Designing a minibinder for a Streptomyces DUF2690 domain-containing protein

The site on this Streptomyces DUF2690 domain-containing protein poses a problem of mixed chemistry. Arginines lie beside aromatic rings on its strands, aspartates flank a leucine around a short helix, and its N-terminal loop is largely hydrophobic. Covering such a surface means displacing water from charged and greasy groups alike.

The target sequence is: MLCGIGLDTLVERRTASGAGLQVRYSPVCGTSWGRVRDTRVGDRIEPTAAGPTRSAEITDALDATAYVYTPMTRTAPGTLVRACFRPAGQTRREECFEATVR

The starting binder, a helical protein of 93 residues, is: NPLGEFASDSLGYIMQVYIQDPKLSAATKYKLKKMRSDLSTGKKSPREVYDELMALIESELKGSPAEIEFKKSRGPNVLPDIKKALDELEAQQ

This is the structural model for those sequences.
């Protein structure tokens, strides 16, 4: 079965630092995941769906040139998905974005 | 094209899961990060990265606990589904 048929982008935002943040959803497989690009070393993305918050951190220059992904659990229709981006540095000014799976 | 998007996204996710395995050598993690970067920047096609990943899995990664994680997240048949998507995409061209 092809999980990519009918793929939805639940969240697509550009952060203040210029990072491109997405949360993607496969309705065929009932799964979602986060990914981020155009990052700097030290940036972090933290999506939450129905389960525990997951995370990914940008640790080197290769990460910063790529899409970096977080693990996500199964995501049912009606689930509120929240993704937070924590820019590198000592500030606590995260940016969070939400969407509900339809 | 949704088939290409599925293949690229799933490949990136799988490589990320292996990259996060603390038991992998630095050299193996570098290969995976480079492949992910080449895919993300368009230096290599999804087919090229798929072939490289399958070879790396067979030679260095087979039996890794990471397979359980990406199968939970992307489905139990994610690698065959990526191959099928690439085959179908190429048939459209």

All complex structures here are computed, and effects on binding are estimated from those models rather than measured.

At the start, the binder's helix 1 sets E5 against target R24, D9 against target W33, R35 and Y69, and Y13 and Q16 against that same tyrosine. From helix 2, binder K33 pairs with target D60 and D63, and binder R36 with D63. Binder D81, in helix 5, rests on target L2. Each trial makes two swaps in the template, the best binder so far.

Trial 1. If K33L and D81N are engineered into this binder, the target is predicted to find it a looser partner. Leucine at 33 still touches target L62 but gives up the hydrogen bond to target T59 and the salt bridges to D60 and D63. Binder N81 also leaves target L2. Lost charge pairing is a likely cause, though the swaps cannot be separated, and neither is kept.

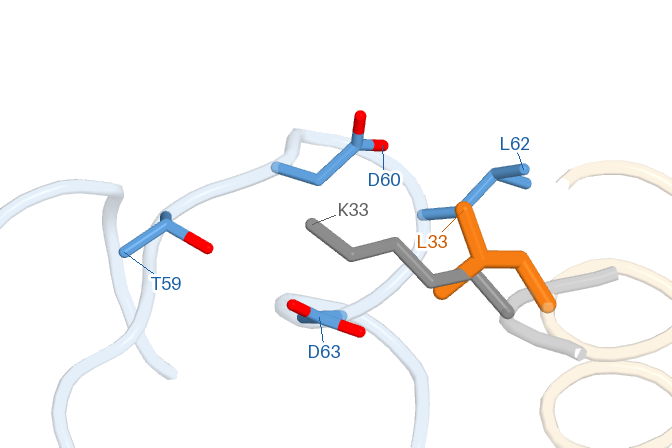
Binder swap K33L, with the old side chain in gray, the new one in orange and target T59, D60, L62 and D63 in blue. The close-ups each come from a single predicted structure, whose polar contacts are dashed; the text goes by what most predictions agree on, which may be fewer bonds.

Trial 2. With E5P and E88I, predicted affinity roughly matches the template, which stays as it is. Proline removes the salt bridge to target R24, while position 88, in helix 5, loses only a glancing contact with target L2. The bridge from binder E5 appears dispensable here.

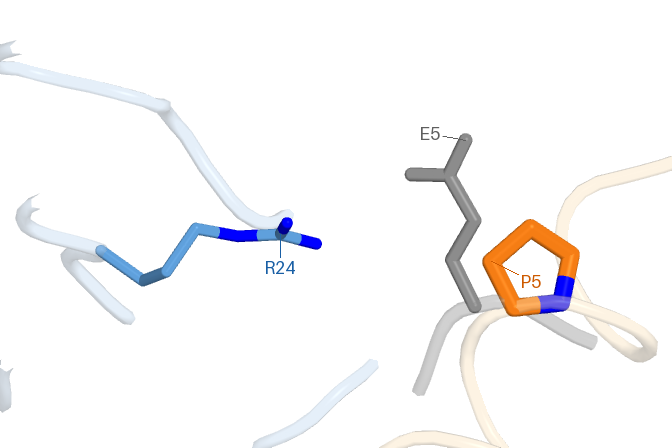
Binder swap E5P beside target R24.

Trial 3. D9F and S40M are expected to lower affinity and are dropped. Phenylalanine lies against target G4, L7, W33 and Y69, but cannot reproduce the aspartate's hydrogen bonds or its salt bridge to target R35. In helix 2, binder M40 loses the serine's hydrogen bond to the backbone of target Y67. Nonpolar contact seems a poor exchange for these polar bonds.

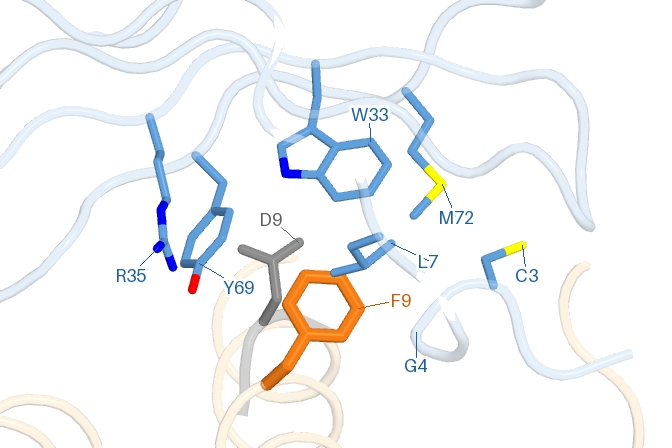
Binder swap D9F among target G4, L7, W33, R35 and Y69.

Trial 4. The G12E and D81T swaps are about neutral for computed affinity, so the template stands. The new glutamate in helix 1 pairs with target R35 and hydrogen-bonds to target Y69, but binder D9 loses its hold on that tyrosine, so gain and loss may cancel. Binder T81 rests on target L2 as the aspartate does.

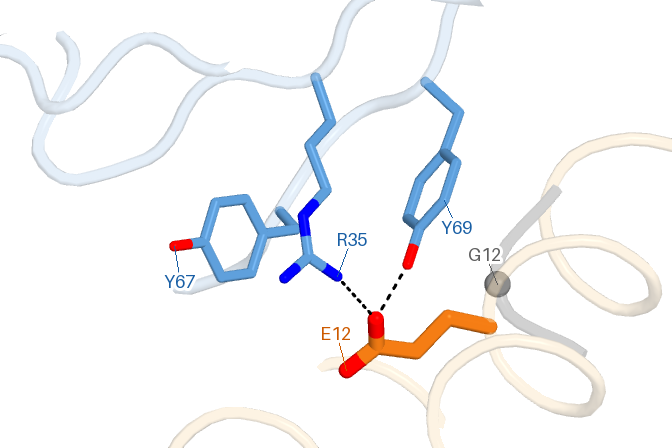
Binder swap G12E with target R35, Y67 and Y69.

Trial 5. The binder bearing Y30K and S73R is predicted to stick about as well as the template, and does not replace it. Lysine at 30, in helix 2, gives up most of the tyrosine's contact with target L62, which suggests that this contact matters little. Position 73, in helix 4, makes no lasting contact with either side chain.

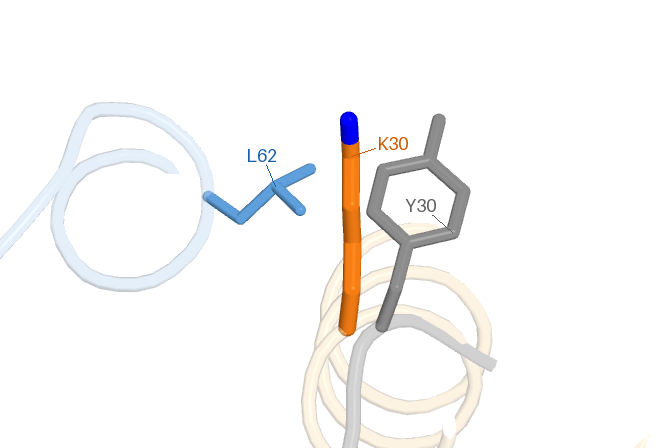
Binder swap Y30K next to target L62.

Trial 6. E5Q and K33E probably leave the binder holding on far less tightly, according to the prediction, and are discarded. Binder Q5 still hydrogen-bonds to target R24, but binder E33 puts a negative charge beside target D60 and D63, where lysine forms salt bridges. Since position 5 tolerates losing its charge in trial 2, repulsion at 33 is the likelier cause.

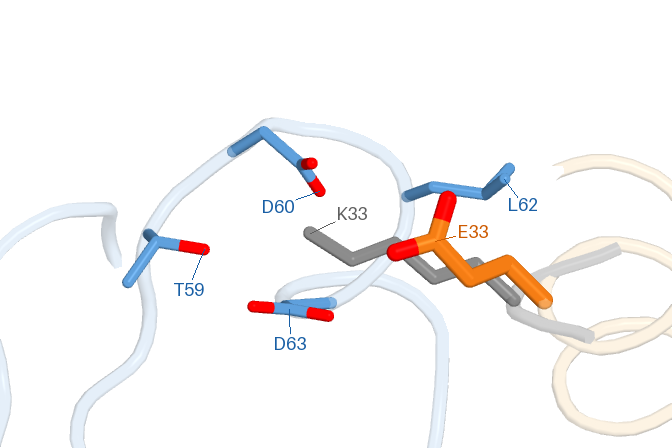
Binder swap K33E with target T59, D60, L62 and D63.

Trial 7. If D9E and D81K are built in, the target is expected to find the binder a tighter partner. Longer by one methylene, binder E9 pairs with target R24 as well as R35, keeps the hydrogen bond to W33, though not to Y69, and reaches target L2 and L7. Binder K81 trades contact with target L2 for a hydrogen bond to the backbone of target C3. Extra reach plausibly helps at either position, and both swaps enter the template.

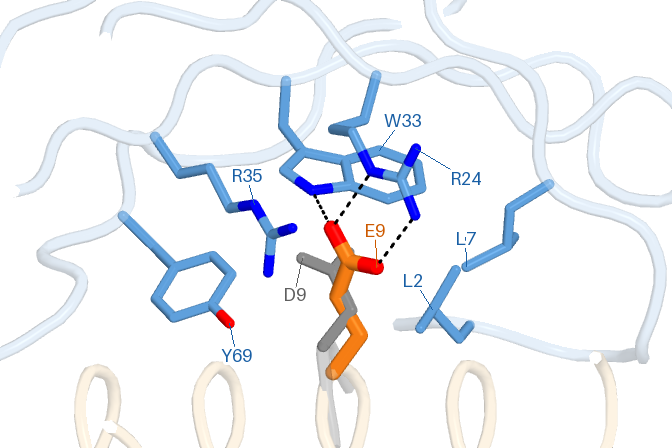
Binder swap D9E among target L2, L7, R24, W33, R35 and Y69.

Trial 8. With K33R and S40Q, modelled affinity decreases relative to the new template, which is retained. Binder R33 keeps the bonds to target T59, D60 and D63, and binder Q40 keeps the one to the backbone of target Y67. Binder I14 leaves target M1, but the contacts offer no clear explanation.

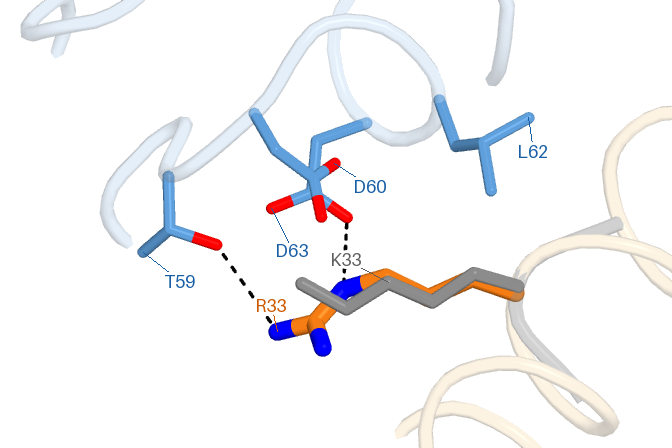
Binder swap K33R facing target T59, D60, L62 and D63.

Trial 9. E5L and Q16V are expected to lower affinity sharply and are not kept. Leucine forfeits the salt bridge to target R24, and binder E9 sits less snugly against target L2 and R24. Binder V16 still touches target Y69. Given trial 2, suspicion falls on the valine, whose branched side chain is generally less at home in a helix.

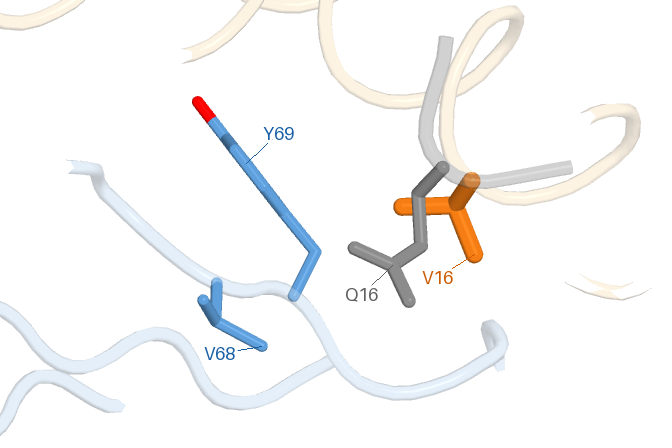
Binder swap Q16V beside target V68 and Y69.

Trial 10. The L3I and E9A swaps greatly reduce predicted affinity, leaving the template unchanged. Position 3, in helix 1, loses only a faint contact with target I5. Alanine at 9 abandons target R24, R35 and W33 and merely grazes Y69, which probably accounts for most of the fall.

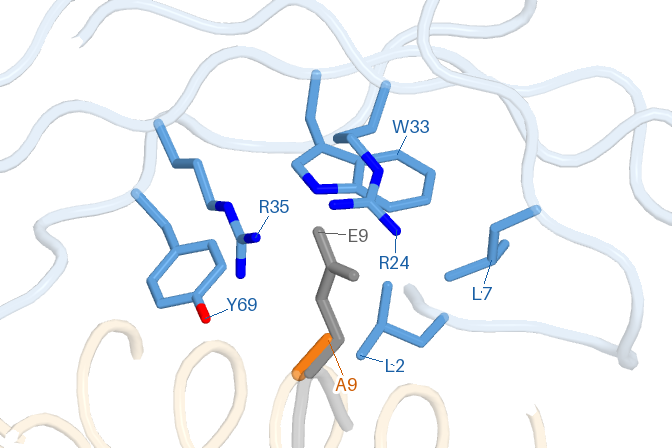
Binder swap E9A with target L2, L7, R24, W33, R35 and Y69.

Trial 11. The binder bearing I14A and G75S is modelled as sticking about as well as the template, and is set aside. Binder I14, in helix 1, lies against target M1, and binder G75, in helix 5, just brushes it. Neither replacement holds a contact, so these seem to be minor supports.

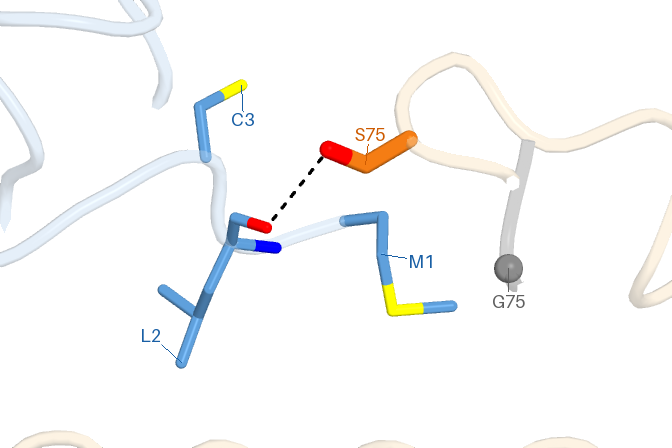
Binder swap G75S near target M1, L2 and C3, with the old binder overlaid on the new pose.

Trial 12. Q16K and R36L are predicted to leave the binder much more weakly attached, and are dropped. Binder K16 extends from target Y69 to T70 and P71, but binder L36 loses the salt bridge to target D63, and binder E5 parts from target R24. Losing the arginine could be responsible, as could adding positive charge near the target's basic strands.

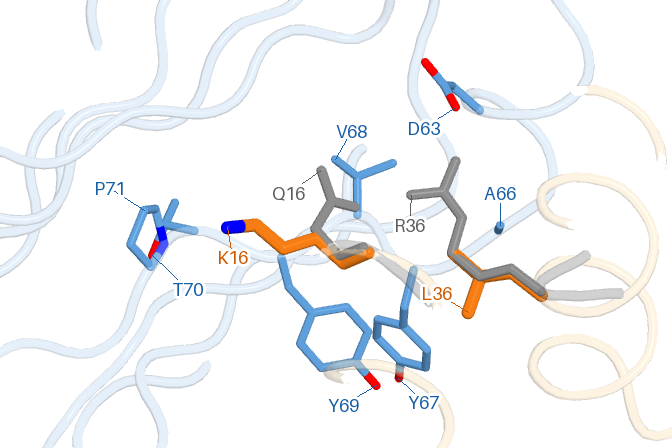
Binder swaps Q16K and R36L with target D63, A66, Y67, Y69, T70 and P71.

Trial 13. If Q16V and K81E are introduced, the target is expected to find this a far looser partner, and the template stays. Binder E81 touches target L2 but cannot donate the lysine's hydrogen bond to the C3 backbone. Valine again stays on target Y69, while binder Y13 loses target M1 and Y69. A second large fall with Q16V strengthens the suspicion without isolating it.

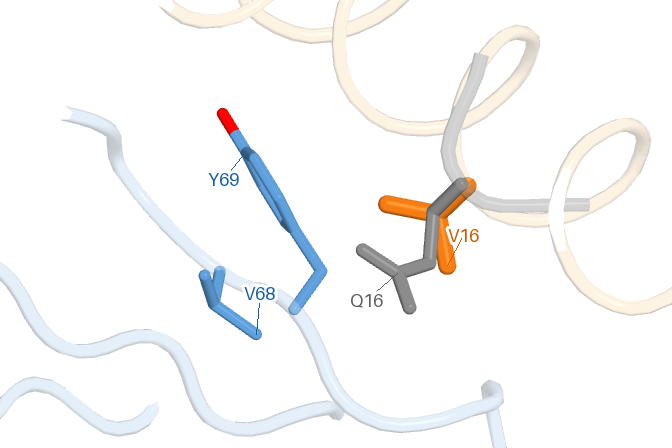
Binder swap Q16V with target V68 and Y69.

Trial 14. With E9L and V78L, computed affinity falls far below the template's, so neither is kept. Leucine at 9 touches target W33 and Y69 but offers the arginines no charge, and binder L78, in helix 5, loses the valine's contact with target M1. As with phenylalanine, hydrophobic bulk at 9 seems unable to replace a carboxylate.

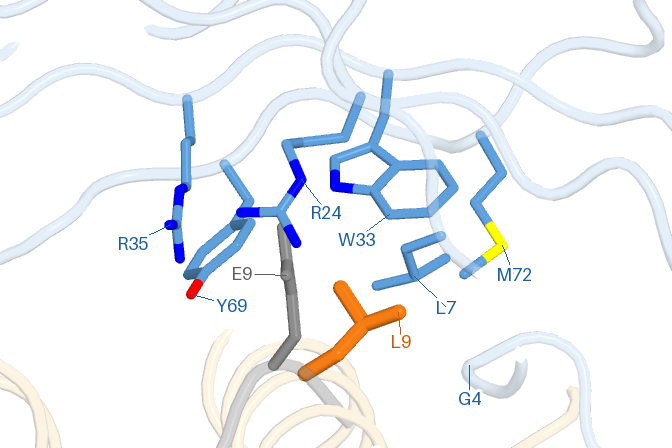
Binder swap E9L among target L7, R24, W33, R35 and Y69.

Trial 15. E9D and R36M are expected to lower affinity and are not carried forward. Aspartate still pairs with target R24 and R35 but misses the hydrogen bond to W33. Binder M36 lies against target A66 and Y69, with no bridge to D63. The retained acid may explain why the loss is milder than with alanine or leucine at 9.

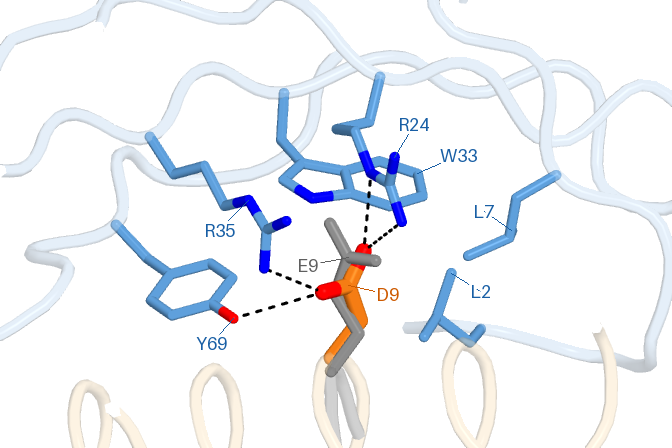
Binder swap E9D with target L2, L7, R24, W33, R35 and Y69.

Trial 16. The E9A and R36L swaps strongly reduce predicted affinity and are discarded. The binder cannot be placed reliably on the target, so no new contacts can be described. In the template these side chains pair with the target's basic and acidic patches respectively, and removing both may leave too little to orient the binder.

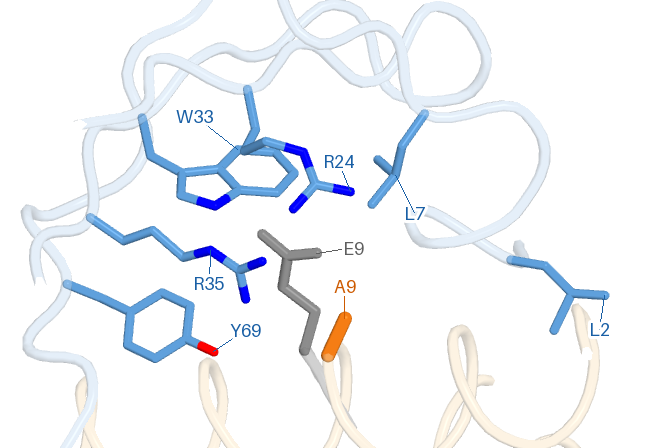
Binder swap E9A shown with target L2, L7, R24, W33, R35 and Y69.

Trial 17. The binder bearing S10M and Q16F is predicted to stick far worse than the template, which stands. In helix 1, binder M10 reaches target W33 and M72, where serine only skims target L2, and binder F16 spreads from target Y69 to T70 and P71. Meanwhile binder E9 loses target L2, and binder Y13 and I14 lose target M1. The added bulk may disturb how helix 1 meets the target's N-terminal loop.

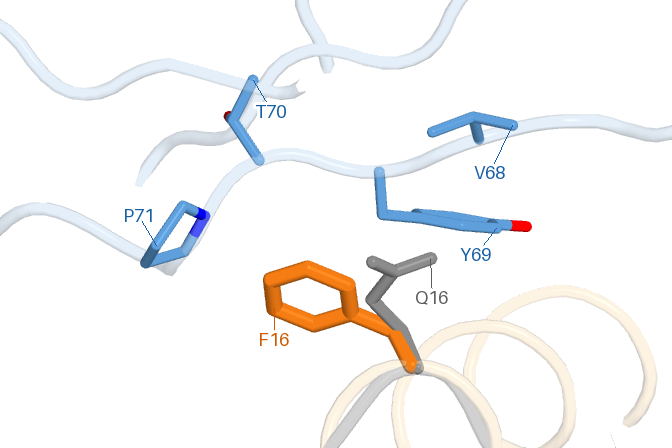
Binder swap Q16F beside target V68, Y69, T70 and P71.

Trial 18. With S40D and S73E, predicted affinity increases over the template, and both swaps are adopted. Binder D40 preserves the serine's contact with target A66 and its hydrogen bond to the Y67 backbone. Binder E73 settles against target M1, which serine hardly reaches. That closer fit may contribute, but these small differences do not show which swap is responsible.

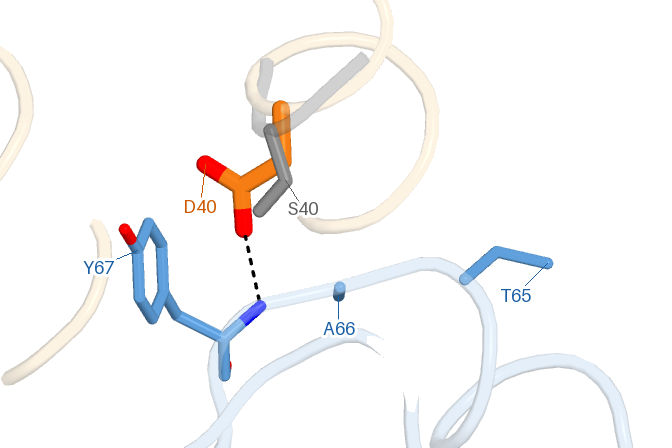
Binder swap S40D with target T65, A66 and Y67.

Trial 19. S64T and R74Q are predicted to leave the binder holding about as tightly as before, and are not adopted. Both lie in binder loops. Position 64 stays clear of the target, and Q74 gains only a fleeting touch on target M1. Binder Y13 and F70 lose that methionine, with Y13 picking up target L2, apparently at little cost.

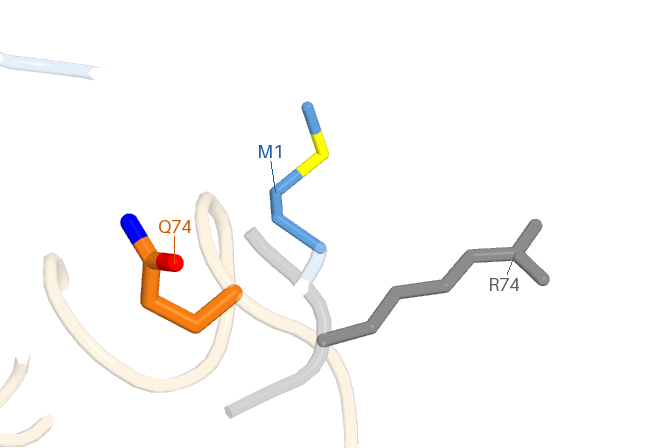
Binder swap R74Q near target M1.

The best design overall is the template from trial 18, carrying D9E, S40D, S73E and D81K. Its interface is confidently modelled, and its predicted binding is far better than that of the starting binder.

Its sequence is: NPLGEFASESLGYIMQVYIQDPKLSAATKYKLKKMRSDLDTGKKSPREVYDELMALIESELKGSPAEIEFKKERGPNVLPKIKKALDELEAQQ

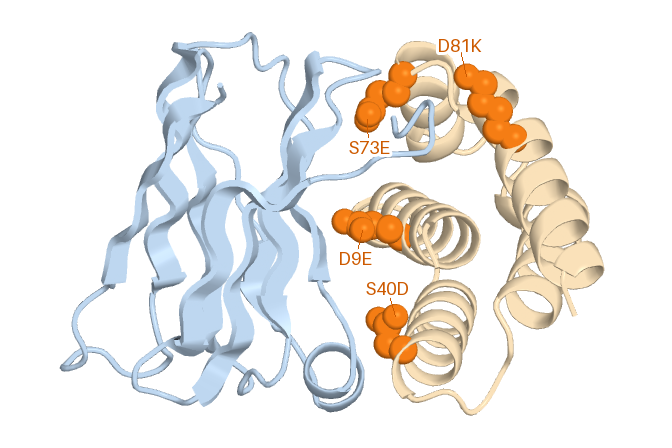
The whole final complex, with the target in pale blue, the binder in pale orange and the side chains changed by D9E, S40D, S73E and D81K as orange spheres.

The predictions favor a binder that answers each charged patch on this target with the opposite charge, although paired swaps make every single-position preference an inference. Binder position 9 wants an acid, preferably glutamate, to join target R24, R35 and W33. Lysine at binder 33 and arginine at 36 suit the patch formed by target D60 and D63. Around these anchors, the favored binder has glutamine at 16 against target Y69, a short polar residue such as aspartate at 40 for the target Y67 backbone, lysine at 81 for the target C3 backbone, and glutamate at 73 beside target M1.

Binder positions 14, 30, 64, 74, 75 and 88 appear tolerant of the swaps tried. The predictions argue against nonpolar residues at binder 9, 33 or 36, an acid at 33, longer side chains at 40, and valine, lysine or phenylalanine at 16. Above all, they disfavor giving up the central salt bridges in exchange for hydrophobic contact.